The target is the divalent-cation tolerance protein CutA from Hyphomonadaceae.

Target sequence: MTELLLIRVNCPTQELAYRLAEATVDGRLAACANIEGPIRTIYRWEGKLARDEEYVLWLKATEELWPDLETLIIALHPADTPAILAFPIANAPEKFAKWVKGEVSVS

Starting nanobody, numbered sequentially along the chain: QVQLQESGGGLVQAGGSLRLSCTTSGRLVRAMDLSWFRQAPGEEREFVGAIRLVDGSTYYADSVKGRFTISRDNAKNTFYLQMNSLKTEDTAVYYCAAAFPGLSIDSAEDVLYWGQGTQVTVSS

Here is the predicted structure of the unmutated complex.
């Protein structure tokens, strides 16, 4: 285990994705953010098929910062149950892992 | 998870100066805008000024603009309110506050964390 997380957040708007990206990176809770989209989202809601356009935010962070990241994302996300997933990073080049940890360190 | 603690309040004569400090703790505060509010007896909390996370820009209520200055020292986890040319109307309990970016910077309703407050009294 590298202690690194890759976090994926579904965002209903590009503006939200940018806001979360800037807050987490400037706040040194994440080392970097990547934004994808638009994506097509299909799901069932109240028994009916729904189709939406969303944006995906990816964050490189650490396991230690997950509680802070979760709190921030939930507070800013308009959904009651936002789609937030954290994936442990099994392997990364040593220099990249060191860079991620260094960017989120508090002096 | 976030804690805010004010210090530096006290008694000062009109025309004088005072510097308030807010010590912050918790990693989440690194991702928040920071602000000062004040509350005089029998009144609601009123916005004084703020510093934005994203670019460090500062904003002030009209009543204090030009007299008060906000600064932030991330290495010390502290931000400051420098109050110059104080008036008796500035007498209040001063609170530091933290809120996530993208919310109204001057709205007490959007504040997520408050300090306990420090008294400032300006005598004539």
């Amino acid at each position: 285990m590298t202690e690194l997380l890759l976090i994926r957040v579904n965002c209903p708007t590009q503006e939200l994705a940018y806001r979360l990206a800037e807050a987490t990176v400037d706040g040194r809770l994440a080392a970097c953010a990547n934004i994808e989209g638009p994506i097509r989202t299909i799901y069932r809601w109240e028994g009916k098929l729904a189709r939406d356009e969303e944006y995906v935010l990816w964050l490189k962070a650490t396991e230690e910062l997950w509680p802070d990241l979760e709190t921030l994302i939930i507070a800013l996300h308009p959904a009651d149950t936002p789609a937030i997933l954290a994936f442990p990073i099994a392997n990364a080049p040593e220099k990249f892992a060191k860079w991620v940890k260094g960017e989120v360190s508090v002096s | 998870q976030v804690q805010l603690q004010e210090s530096g309040g006290g008694l000062v004569q009109a025309g004088g100066s005072l510097r308030l400090s807010c010590t912050t703790s918790g990693r989440l505060v690194r991702a928040m805008d920071l602000s000062w509010f004040r509350q005089a007896p029998g009144e609601e909390r009123e916005f004084v000024g703020a510093i934005r996370l994203v670019d460090g820009s500062t904003y002030y209520a009209d009543s204090v603009k030009g007299r008060f200055t906000i600064s932030r020292d991330n290495a010390k986890n502290t931000f400051y309110l420098q109050m110059n040319s104080l008036k008796t109307e500035d007498t209040a309990v001063y609170y530091c506050a933290a809120a996530f970016p993208g919310l109204s910077i001057d709205s007490a309703e959007d504040v997520l964390y408050w300090g306990q407050g420090t008294q400032v009294t300006v005598s004539s």

All structures and binding outcomes here are computational predictions, and none has been measured.

The first mutant, M32F in the binder's CDR1, ranks worse than its parent, the starting design. M32 has no stable contact with the target, yet with phenylalanine there the nanobody cannot be placed reliably. The contacts do not explain this, though the rigid ring may disturb the loop.

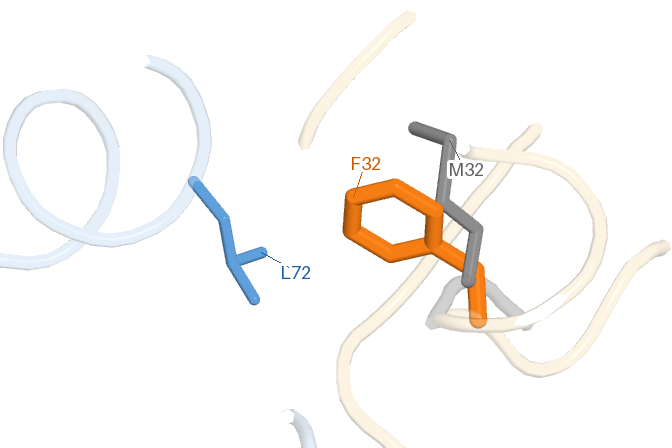
M32F near target L72, with the old side chain in gray, the new one in orange and target residues in blue. Throughout, dashed lines are the polar contacts of just the one model drawn; a bond that most other predictions lack is treated as absent in the text.

R30K, also in CDR1, ranks lower. The parent's arginine lies against target G27 and R28 and hydrogen-bonds to their backbone and that of V104. Lysine keeps the charge but leaves the binding mode uncertain, which suggests that arginine's reach and branched hydrogen-bond donors matter.

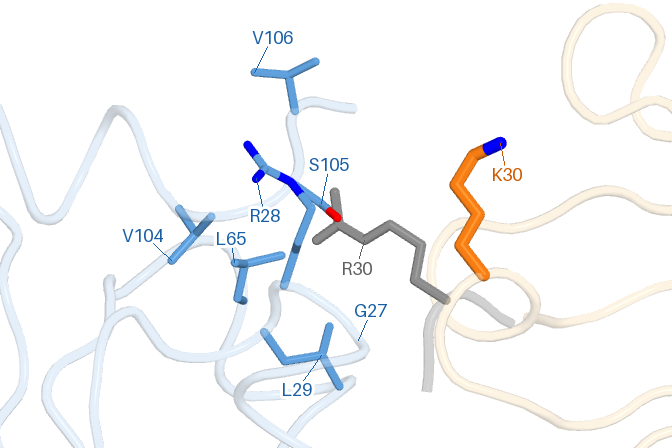
R30K with target G27, R28, L29, L65 and V104 to V106.

With L53K in CDR2, the ranking is essentially unchanged, and the parent stays. Leucine rests against target D26, whereas lysine forms a salt bridge with it. Binder R27 meanwhile loses touch with target V106, so gain and loss may cancel.

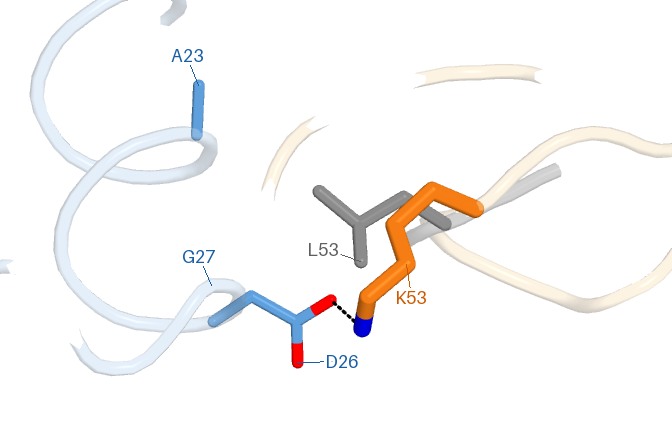
L53K beside target A23, D26 and G27.

D33T in CDR1 improves the modelled interface, and this mutant becomes the parent. Neither side chain holds a contact with the target, but the nanobody shifts. Binder R27 gains a hydrogen bond to target T71, giving up its salt bridge with E64 and its packing against L65 and V106, while binder V29 settles onto target D68 and T71. The benefit of removing the charge appears to be indirect.

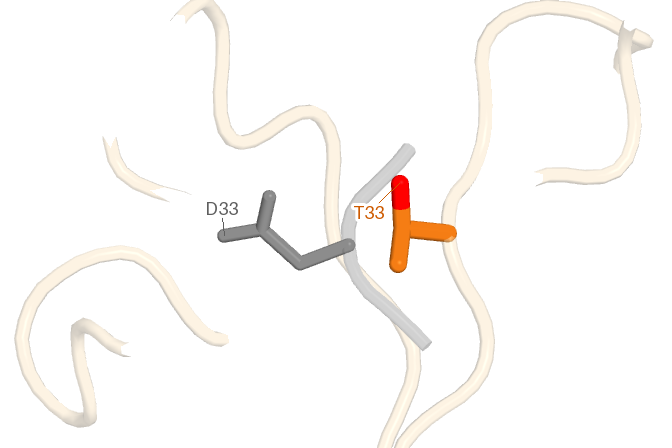
D33T, with no target residue close enough to draw.

R30A ranks far below the new parent. In the shifted arrangement, binder R30 lies along target L29, L65 and V106 and still hydrogen-bonds to the V104 backbone. Alanine is too short for either role, which probably explains why no convincing complex emerges.

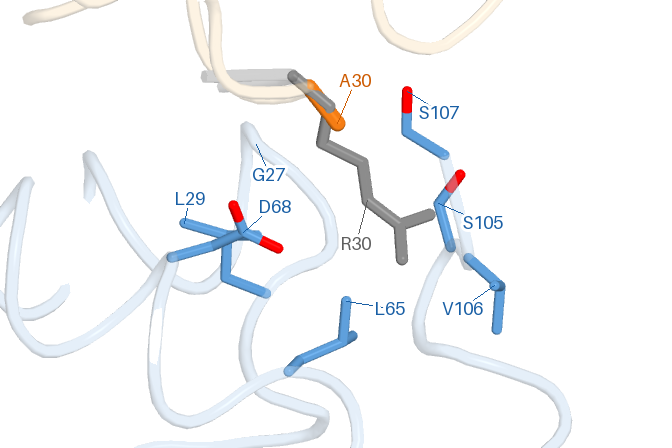
R30A among target residues including L29, L65, D68 and V106.

The modelled interface deteriorates sharply with F100H in CDR3. Phenylalanine covers a hydrophobic helical patch of target L72, A75 and L76, and its backbone hydrogen-bonds to target R19. The histidine mutant has no dependable placement, plausibly because a smaller, more polar ring suits that patch poorly.

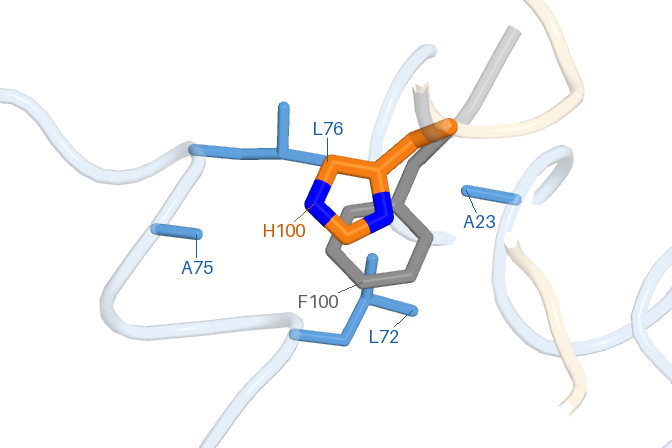
F100H with target A23, L72, A75 and L76.

P101A, the adjacent CDR3 position, ranks higher and is carried forward with D33T. Proline makes no lasting contact, while alanine touches target D26 and hydrogen-bonds through its backbone to target R19. Binder G102 gains a backbone hydrogen bond to D26 and binder L103 packs against R19, although binder D110 loses its salt bridge to that arginine. Removing the proline ring may free the loop to fit this surface.

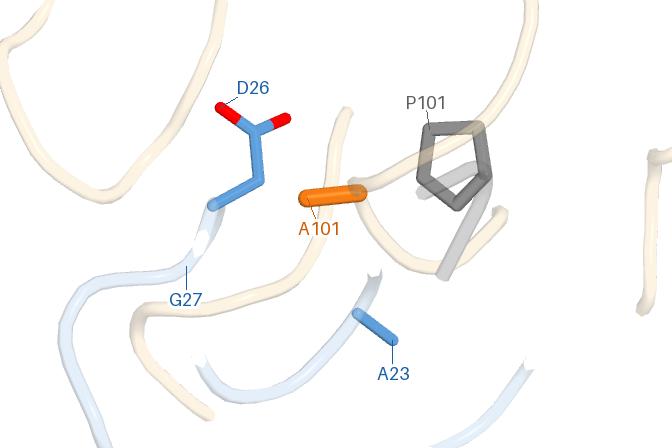
P101A beside target A23, D26 and G27.

R30M ranks much worse. The parent's arginine packs against target L29, L65 and V106 and bonds to the V104 backbone, whereas the mutant finds no well-defined position. Methionine is long but its side chain donates no hydrogen bond, so hydrophobic packing alone seems insufficient.

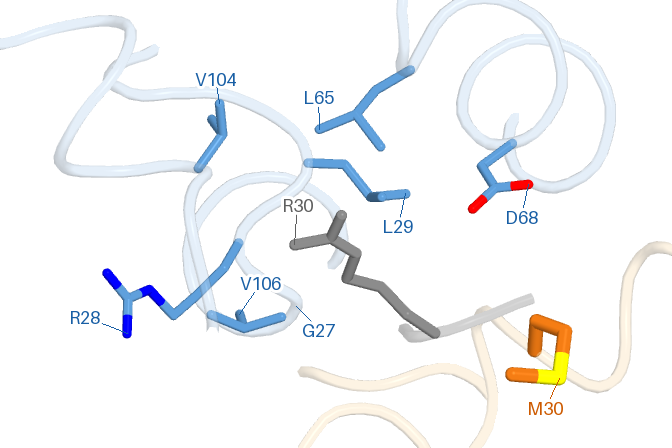
R30M laid onto the parent's pose, with target residues including L29, L65, V104 and V106.

The CDR1 edit A31L drops the design far down the ranking. Alanine fits against target G27 and L29, and with leucine the complex is no longer predicted with confidence. There is probably too little room for a larger, branched side chain.

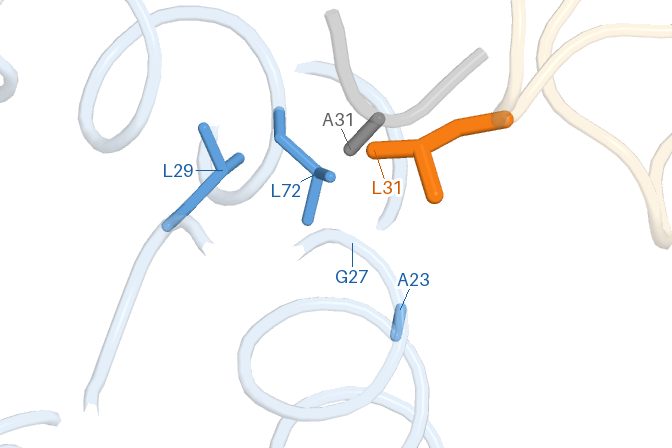
A31L with target A23, G27, L29 and L72.

R52Y in CDR2 ranks far lower than the parent. Binder R52 holds target D26 through both a salt bridge and a hydrogen bond to its backbone. Tyrosine has no positive charge to offer the aspartate, a likely reason that the mutant's docking is uncertain.

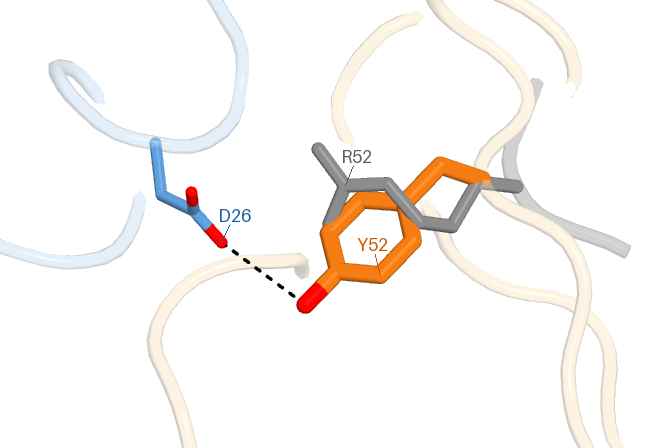
R52Y next to target D26.

V29I in CDR1 ranks better and joins D33T+P101A in the parent. Valine touches target D68 and T71, while isoleucine in this model keeps only the D68 contact. The extra methyl group might fill space more snugly, but the contacts do not account for the gain.

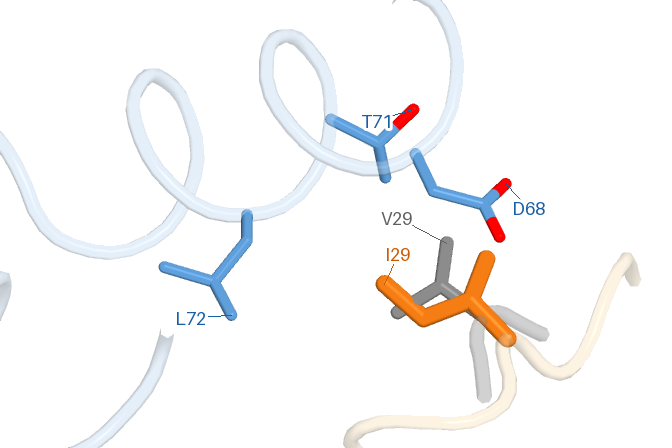
V29I with target D68, T71 and L72.

V54I makes the same substitution in CDR2, and the modelled interface deteriorates. Valine rests on target R28, and isoleucine reaches target G27 and V106 as well. Touching more residues need not mean a better fit, and the added bulk may crowd this spot.

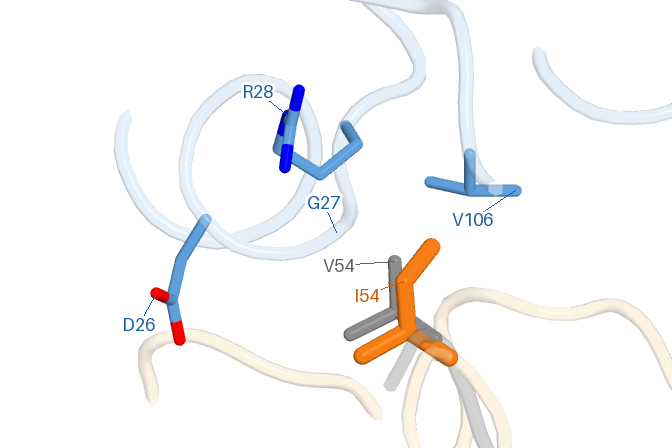
V54I with target D26, G27, R28 and V106.

R30M, now made on the parent carrying V29I, again ranks far worse. Arginine hydrogen-bonds to the backbone of target R28 and V104 and lies against L29, L65 and V106. Methionine only grazes target G27 and D68. Together with the lysine and alanine mutants, this points to a specific need for arginine's guanidinium group.

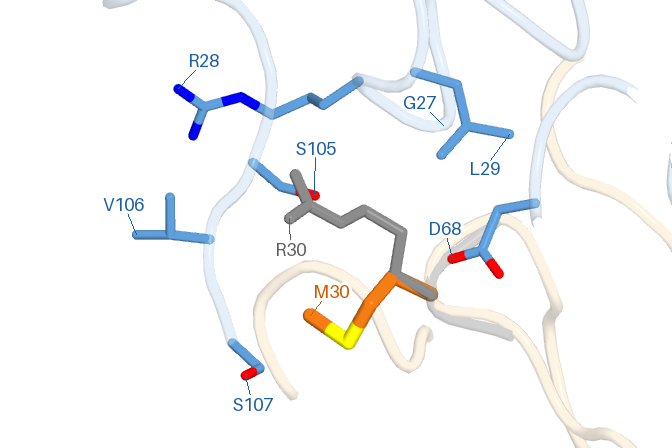
R30M among target residues including G27, R28, L29, D68 and V106.

With R52D, the modelled interface deteriorates severely. The parent's salt bridge and hydrogen bond to target D26 give way to an unresolved binding mode. Aspartate is much shorter than arginine and would be expected to repel the target's carboxylate.

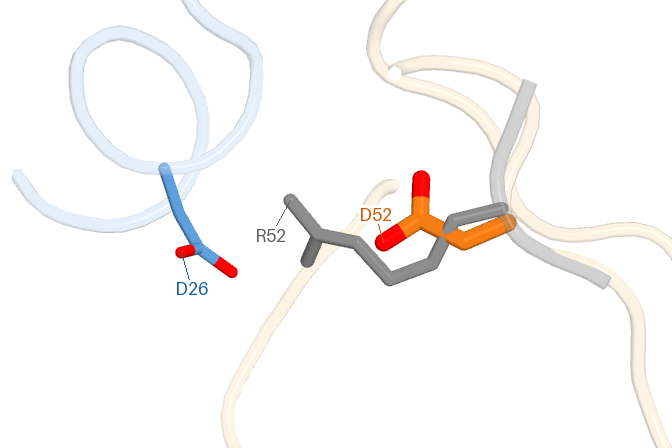
R52D next to target D26.

L28T in CDR1 ranks about level with the parent and is not kept. Binder L28 touches target D68 and T71 in the starting design but has no persistent contact in this parent. Threonine has none either, consistent with the neutral result.

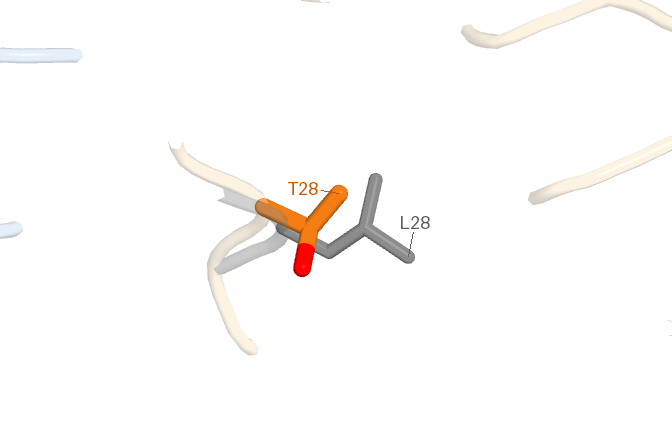
L28T, with no target residue within drawing distance.

G102N in CDR3 ranks lower. Glycine's backbone hydrogen-bonds to target D26, whereas asparagine makes no stable contact. Binder A31 also comes away from target G27, and binder A101 from target D26. The loop may need glycine's small size or flexibility to approach so closely.

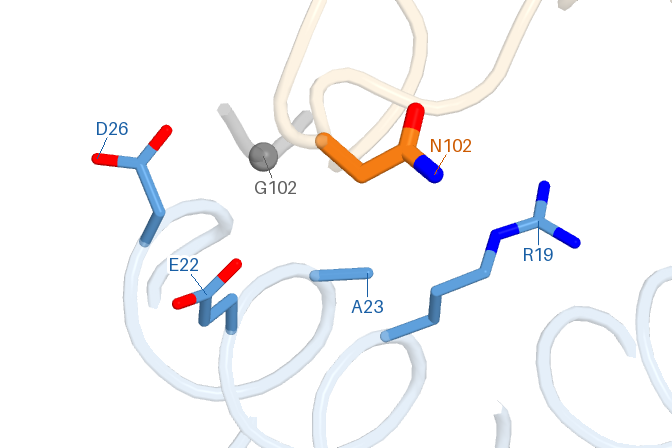
G102N with target R19, E22, A23 and D26.

R52N ranks much lower. Where arginine grips both the side chain and the backbone of target D26, the asparagine mutant yields no trustworthy placement. Aromatic, acidic and neutral polar replacements all fare badly, so a long, positively charged side chain is probably what this position needs.

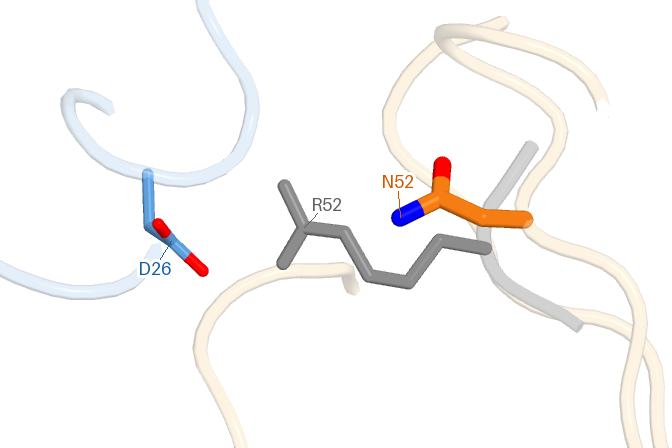
R52N next to target D26.

L28I ranks higher and is kept. Neither leucine nor isoleucine steadily touches the target, but the neighbouring binder R27 gains packing against target T71. An effect on CDR1's shape is plausible, although branching near the backbone cannot be the whole reason, since threonine shares it and brings no gain.

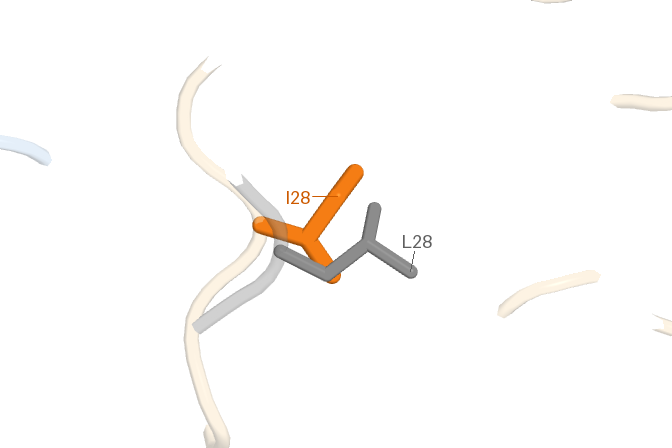
L28I, with no target residue near enough to show.

The best design overall is L28I+V29I+D33T+P101A, which ranks far better than the start and has a confidently predicted interface.

Final sequence: QVQLQESGGGLVQAGGSLRLSCTTSGRIIRAMTLSWFRQAPGEEREFVGAIRLVDGSTYYADSVKGRFTISRDNAKNTFYLQMNSLKTEDTAVYYCAAAFAGLSIDSAEDVLYWGQGTQVTVSS

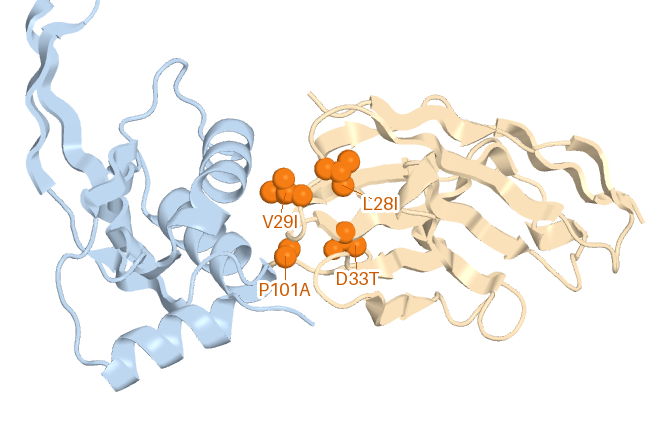
The whole final complex, with the target in pale blue, the binder in pale orange and the side chains that differ from the start as orange spheres.

Against this target, the predictions favor a binder anchored by R30, R52 and F100. Arginine at 30 reaches the backbone of target R28 and V104, arginine at 52 pairs with target D26, and a hydrophobic ring at 100 covers target L72, A75 and L76. Around them, binder R27 forms a salt bridge with target D68, and binder I29 lies against target D68, T71 and L72 in the final model. Binder L103 and L112 add packing against target R19 and L76, respectively.

Small residues are favored where the binder passes close to target D26, G27 and L29, namely alanine at 31 and 101 and glycine at 102. Isoleucine at 28 and threonine at 33 seem to help without steady contacts of their own. The predictions argue against replacing either anchoring arginine, even with lysine at 30, against histidine at 100 or proline at 101, and against added bulk at binder positions 31, 32, 54 and 102.